The target is subunit F of an archaeal V-type ATP synthase: MLLRKLMDGCLNLKVAAVGDPVFISGFMLAGAEGFEATSGEEVIKLVRELTESGRYGLVVLPERFVEETKELRSKLIREGRIVPIFAFIPDYTGVKGRRVEELKRSISLAVGAELKL

The starting antibody Fv, with each chain numbered sequentially, is: VH: QVQLVQSGAEVKKPGASVKVSCKASGYDILKANIHWVRQAPGQGLEWMGRIVPKYDLPKYAPRLQDRVTMTRDTSTSTVYMELSSLRSEDTAVYYCARDEATKGPIYDALAYWGQGTTVTVSS VL: DVVMTQSPLSLPVTLGQPASISCKSSQSLLDDYGYNRLNWFQQRPGQSPRRLIYKASDRSSGVPDRFSGSGSGTDFTLKISRVEAEDVGVYYCMQDVEVPYTFGQGTRLEIK

Predicted structure:
Amino acid sequence: MLLRKLMDGCLNLKVAAVGDPVFISGFMLAGAEGFEATSGEEVIKLVRELTESGRYGLVVLPERFVEETKELRSKLIREGRIVPIFAFIPDYTGVKGRRVEELKRSISLAVGAELKL
Amino acid sequence: QVQLVQSGAEVKKPGASVKVSCKASGYDILKANIHWVRQAPGQGLEWMGRIVPKYDLPKYAPRLQDRVTMTRDTSTSTVYMELSSLRSEDTAVYYCARDEATKGPIYDALAYWGQGTTVTVSS
Amino acid sequence: DVVMTQSPLSLPVTLGQPASISCKSSQSLLDDYGYNRLNWFQQRPGQSPRRLIYKASDRSSGVPDRFSGSGSGTDFTLKISRVEAEDVGVYYCMQDVEVPYTFGQGTRLEIK
């Protein structure tokens, strides 16, 4: 249901990867837009800006930022926003190999078409 | 010291576009966001939108989003606001204003202001 | 959109006397981090706005301590303890909790 709504309303929505340079480089190779932020304060400011832009349907973050982004994500739920969707990636698997392709495939299936990254 | 210096006054006809510049100095423009606020003669203030210069991420007021474009040129430390399809009610002073960066999770808004640019739309 | 309502809209004050300006919002300005996202600006005649107060009560750098802000939630107040001639101008409250950011109508302060 949520993923169908993303596909139905937002066919041109982008994917953002937020994190340290090593983390984001792997997702940028898969076609995501990369946004460098390393501290929790930087991450919160940037994720807020990305959310307000309306350009992004998916924001990918290192798992270590789950708690720090909780208040922002809760605000989106209270406002009834269905995008962006947040994906938290375990620290050990950020830019390693085939996990980027697995995530790319999952996103493509969710939007009903292969992402042109 | 932080300074925001705007381009000079403009006189435009209805249906034209205007592009106002805001040159930043005294800080790295990638470190703080720039907003645009306008004030019609004898009226209050209206927030038009903002741009995140580091990532070229604008956000526009819904009333204006079909007509306003905000851009930046990092090589000249300058941000721009372009308003298209001008009408007489767009006659106003246009200000750029900068956030204040903080250690907290949210910027403190509109700490520093440019001198304003008068745009007059008349036939 | 969050509606910001100021009162009074016109405020004649005797030099050296206190002044108080009210700002009410149509919804709470308290953010998820515990800050009231309410700002006060001063616009002297012929000048750009100047931020006086942010986070409801924090003075901007260089703002005299005769200016103070208070309030929370939806009700906010700017106070000037002793009005000076240089305080003449229009004062605006603004919320920055939700886009679009919105201003009050302004309060014109004049020396009577």

All structures here are predicted, and changes in binding come from a computational model's assessment of those interfaces rather than from measurement.

What happens when VH V52I and VH I106G are made together? In the starting design, which is the first reference, VH V52 in CDR-H2 rests against target E49, and VH I106 in CDR-H3 lies against target R48.

Predicted affinity falls sharply, and the model finds no reliable placement for the variant. Glycine removes the side chain that meets target R48, while isoleucine may crowd target E49, but either mutation could be responsible.

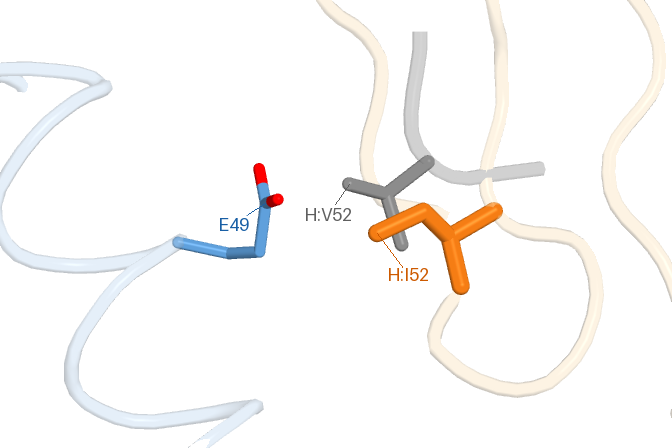
VH V52I is shown beside target E49, with the old side chain gray, the new one orange and the target in blue. Only one of the repeated predictions is pictured each time, with dashes for its possible hydrogen bonds; a bond that most other predictions lack is treated as absent in the text.

How does the pair VH K54A and VH G104N fare? VH K54 in CDR-H2 only grazes target E36, whereas VH G104 in CDR-H3 makes a backbone hydrogen bond to target K45.

This variant is much less likely to bind, by the model. Its pose is uncertain, so new contacts cannot be assigned. Losing a positive charge near an acidic surface could matter, as could a change in the shape of CDR-H3.

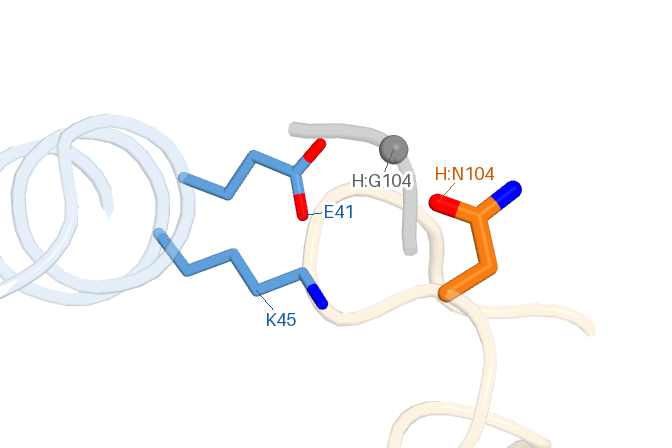
VH G104N appears with target E41 and K45, with the variant laid onto the reference's pose.

What follows from VH K103Q together with VL D96F? VH K103 in CDR-H3 brushes target E41, and VL D96 in CDR-L3 has no consistent contact with the target.

The pair is predicted to destabilize the complex greatly, and no dependable pose emerges. The sparse contacts of the original residues do not explain a loss this large.

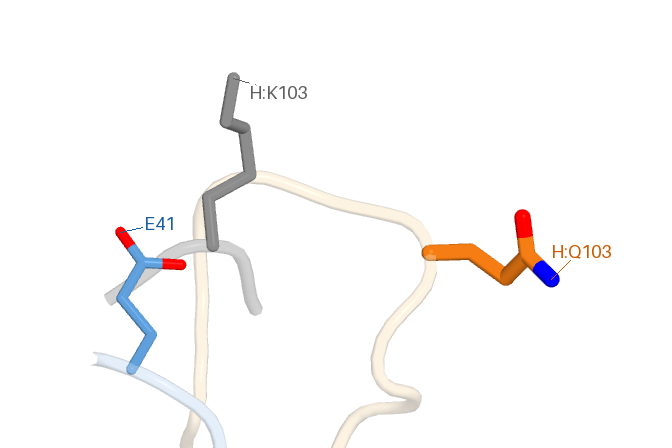
VH K103Q is shown near target E41.

Does combining VH P58V with VL V99E help or hurt? VH P58 in CDR-H2 sits against target R55, while VL V99 in CDR-L3 just reaches target E52.

The result is a poorer predicted binder, with no well-defined placement. A glutamate near target E52 might be repelled, and replacing proline might loosen CDR-H2, though this variant cannot separate the two effects.

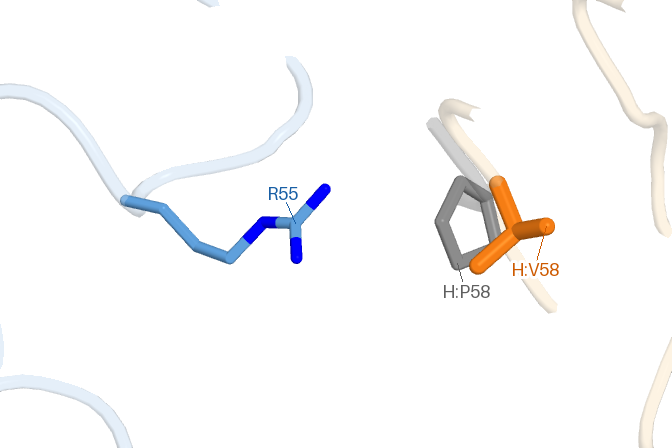
VH P58V is drawn with target R55.

What does VH G104A do alone? The glycine it replaces hydrogen bonds through its backbone to target K45.

Predicted affinity falls, and the model cannot settle on a pose. Alanine has the same backbone bonding groups, so the cost presumably comes from its methyl, which may restrict the loop without reaching far enough to make a compensating contact.

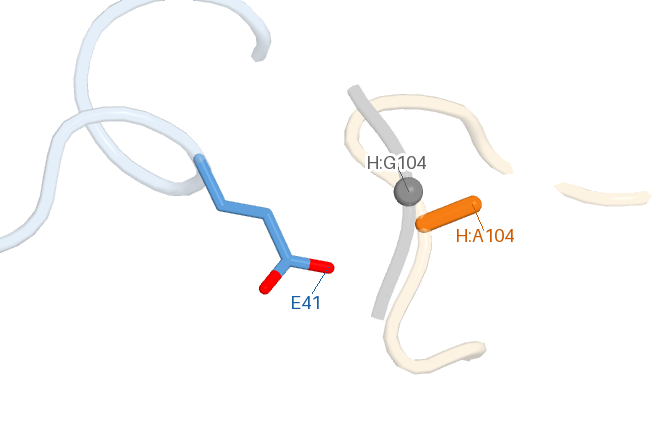
VH G104A is shown with target E41.

How does VH V52N compare with the reference, still the starting design? The valine presses its nonpolar side chain against E49 on a target helix.

Predicted affinity rises greatly, and this variant becomes the reference. VH N52 keeps the packing against target E49 and adds a hydrogen bond to it. VH L57 also gains contact with target E49, and the VH G104 backbone gains a hydrogen bond to target E41. The likely reason is that an amide can donate a hydrogen bond to a partly covered carboxylate, which neither valine nor isoleucine can do with its side chain.

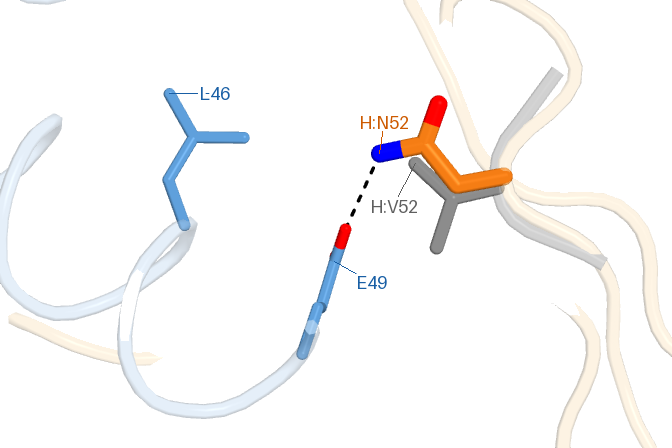
VH V52N appears beside target L46 and E49.

With VH N52 in place, what is the effect of VH L57V plus VL Y33F? VH L57 in CDR-H2 nestles against target E49, L50 and S53, and VL Y33 in CDR-L1 against target I44 and E71.

The model makes this a far poorer predicted binder and gives it no trustworthy pose. Valine may be too short to fill the leucine's place, and phenylalanine lacks a hydroxyl that could suit target E71. The share of each is unknown.

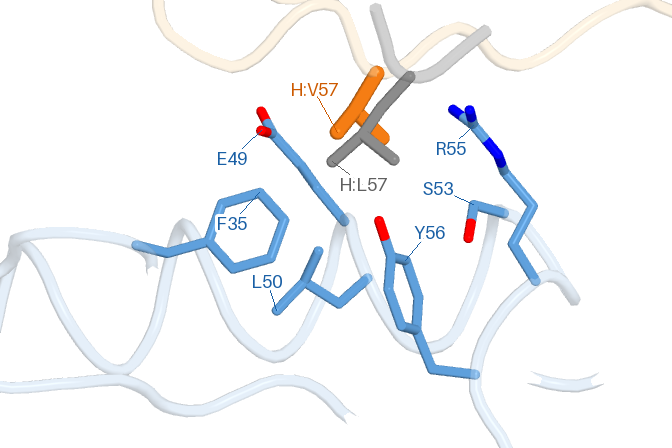
VH L57V is shown among target F35, E49, L50, S53, R55 and Y56.

What about VH G104Y? In the reference, this glycine's backbone hydrogen bonds to both target E41 and K45.

The mutation is predicted to stabilize the complex and joins VH V52N in the reference. The pose shifts, and the tyrosine lies against target G40, E41 and I44. VH N33 gains a hydrogen bond to target K45, and VH K54 a salt bridge to target E42. VH D56 loses its backbone hydrogen bond to target R55, while VL D32 moves away from the like charge of target E71. A large ring probably covers enough surface to repay the loss of glycine's flexibility, where a small side chain may not.

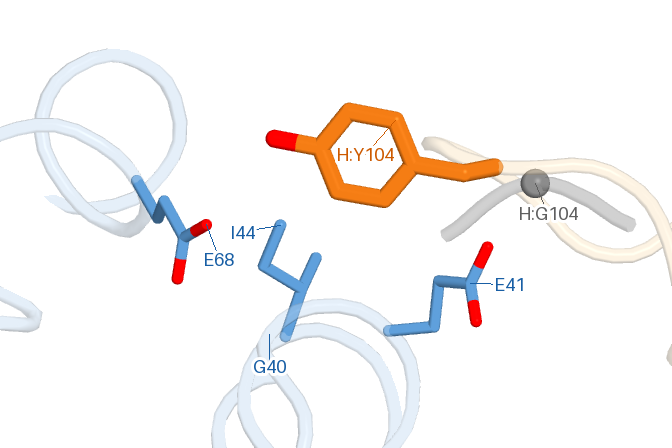
VH G104Y is drawn with target G40, E41, I44 and E68.

What comes of VH K59Y with VL V99A? VH K59 in CDR-H2 hydrogen bonds to the backbone of target E52, and VL V99 now rests against the same glutamate.

Predicted affinity is essentially unchanged, so the reference stays. VH Y59 leans on target E52, VL A99 has no lasting contact, and VH Y104 loses touch with target G40. The new packing may offset the losses, or these contacts may contribute little.

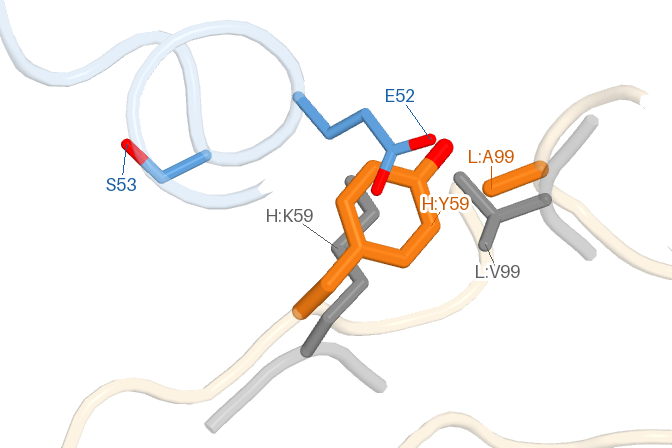
VH K59Y and VL V99A are shown with target E52 and S53.

How does the complex respond to VH R50H? This CDR-H2 arginine forms a salt bridge with target E52.

Binding becomes much less likely, by the model. The histidine scarcely reaches target E52, and VH Y104 loses its contact with target I44. Histidine is shorter and mostly uncharged at neutral pH, which suggests that this position depends on arginine's reach and positive charge.

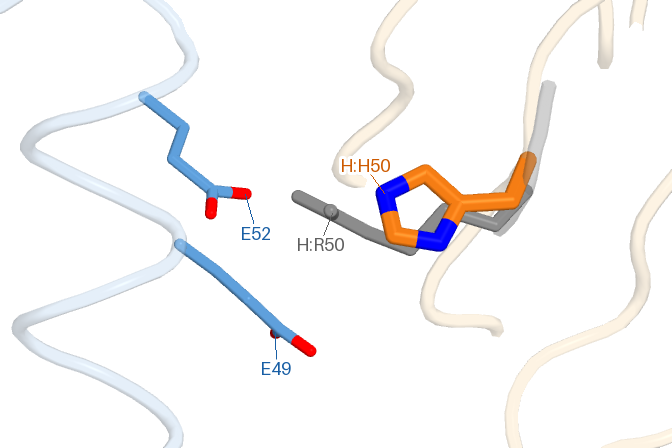
VH R50H appears with target E49 and E52.

What is the effect of VH Y55V? The CDR-H2 tyrosine lies against target F35 and L46 and hydrogen bonds to the backbone of target E36.

Predicted affinity falls steeply, leaving no convincing pose. Tyrosine appears to do two jobs here, covering a hydrophobic patch between a strand and a helix while bonding to the strand's backbone. Valine is hydrophobic too, but offers neither the broad ring nor the hydroxyl.

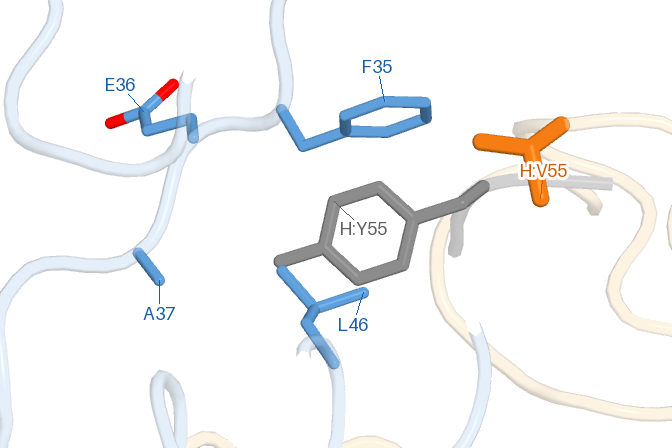
VH Y55V is shown beside target F35, E36, A37 and L46.

Where does VH Y107R stand against the reference? This CDR-H3 tyrosine rests on the side chain of target K45.

It is a much poorer predicted binder. The arginine finds no stable partner on the target, VH N33 loses its hydrogen bond to target K45, and VH Y104 leaves target G40, although VL Y33 gains contact with target I44. Lost packing and repulsion between arginine and lysine are plausible causes.

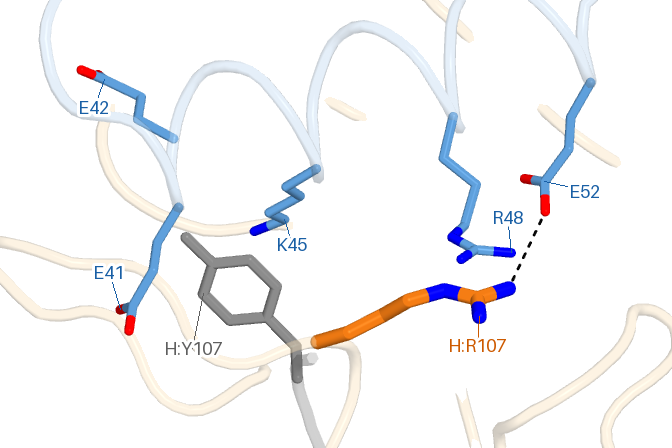
VH Y107R is drawn with target E41, E42, K45, R48 and E52.

What does VH P105F do? In the reference, this CDR-H3 proline makes only glancing contact with target I44.

The mutation is predicted to destabilize the complex severely, and the variant's placement is unresolved. So light a contact does not account for the result. Proline may hold the loop in a useful shape, or there may be no room for a second ring next to VH Y104.

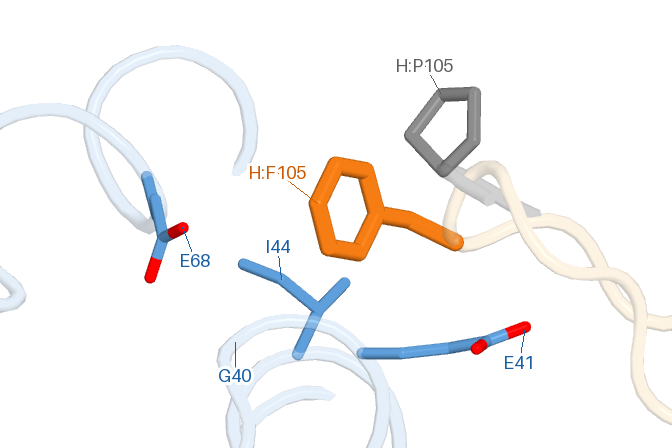
VH P105F appears with target G40, E41, I44 and E68.

How do VH K59R and VL D32Y perform together? VH K59 hydrogen bonds to the backbone of target E52, while VL D32 in CDR-L1 skims target E71, L72, K75 and R78.

By the model, this variant is far less likely to bind, and it has no clear pose. Either larger side chain might disturb the fit. VH position 59 accepts tyrosine in another pair, but that does not establish that it accepts arginine.

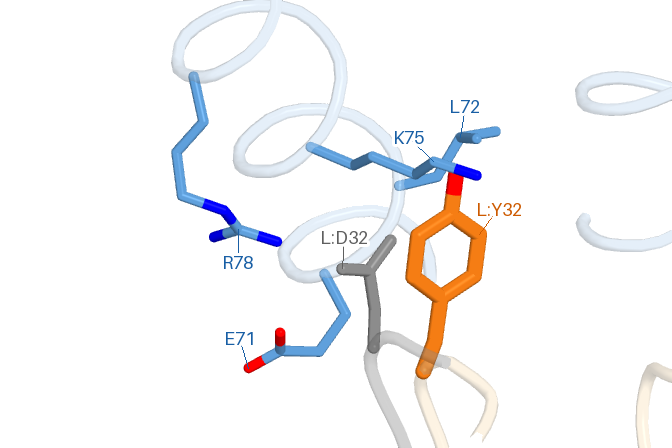
VL D32Y is shown among target E71, L72, K75 and R78.

What results from VH P58L with VH Y107D? VH P58 has no persistent target contact in the current reference, and VH Y107 lies against target K45.

Predicted affinity rises, and both mutations enter the reference. In a shifted pose, VH D107 keeps contact with target K45 and forms a salt bridge to it, while VH L58 lightly touches target E52, S53 and R55. VH L57 gains packing against target F35 and Y56, and VH P105 against target E41. The hydrogen bonds from VH N33 to target K45 and from VH K59 to target E52 disappear, as does the salt bridge from VH K54 to target E42. Charge pairing would explain why aspartate and arginine fare so differently at VH 107, but VH P58L may contribute too.

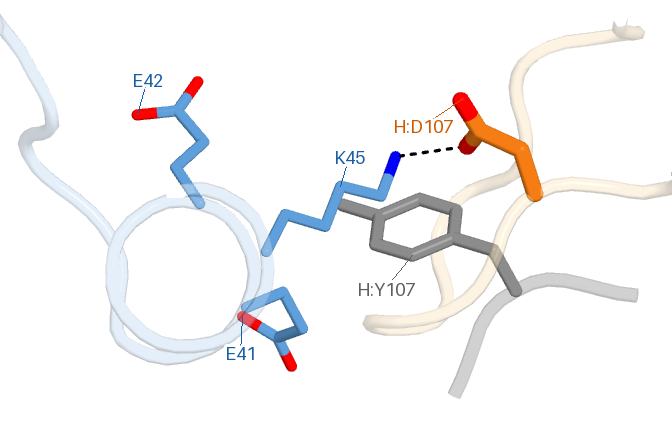
VH Y107D is drawn beside target E41, E42 and K45.

What happens with VH E100D? This CDR-H3 glutamate makes no regular contact with the target.

Predicted affinity stays about level, and the reference is retained. The aspartate also stays clear of the target, so shortening the side chain while keeping its charge probably changes little at the interface.

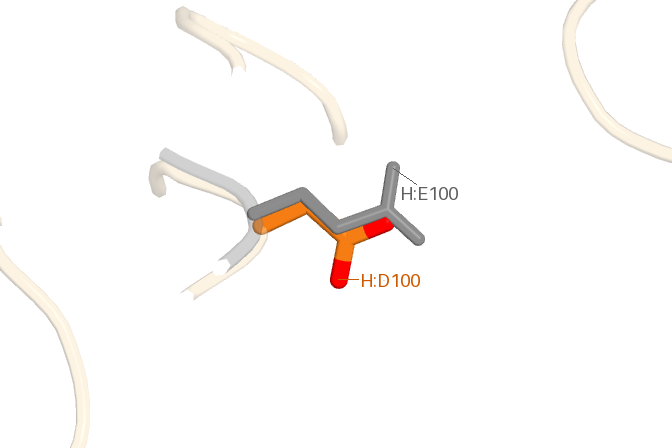
VH E100D is shown with no target residue close enough to draw.

The best design overall carries VH V52N, P58L, G104Y and Y107D and is a far better predicted binder than the start, with a confidently modelled interface: VH: QVQLVQSGAEVKKPGASVKVSCKASGYDILKANIHWVRQAPGQGLEWMGRINPKYDLLKYAPRLQDRVTMTRDTSTSTVYMELSSLRSEDTAVYYCARDEATKYPIDDALAYWGQGTTVTVSS VL: DVVMTQSPLSLPVTLGQPASISCKSSQSLLDDYGYNRLNWFQQRPGQSPRRLIYKASDRSSGVPDRFSGSGSGTDFTLKISRVEAEDVGVYYCMQDVEVPYTFGQGTRLEIK

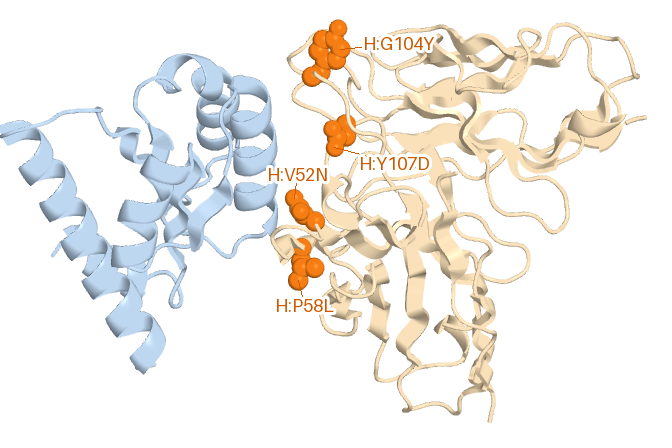
The whole final complex shows the target in pale blue, the binder in pale orange and the side chains that differ from the start as orange spheres.

The predictions favor a binder that complements the charged face of the target helix bearing K45, E49 and E52. That means a long, positive arginine at VH 50 for target E52, and asparagine at VH 52, which joins VH N33 in hydrogen bonding to target E49. Aspartate at VH 107 suits target K45, at least alongside VH L58. Next to these polar contacts, the model favors tyrosine at VH 55 over target F35 and L46, with VH L57 covering target F35, L50 and Y56. In CDR-H3 it favors proline at VH 105 and tyrosine at VH 104, although that tyrosine is not among the main contacts in the final pose.

The predictions argue against a positive charge facing target K45, a short neutral residue at VH 50, a small aliphatic one at VH 55, alanine at VH 104 and a bulky ring at VH 105. Overall, they favor matched charges and hydrogen bond donors along the helix, with enough nonpolar surface to cover the hydrophobic patch beside it.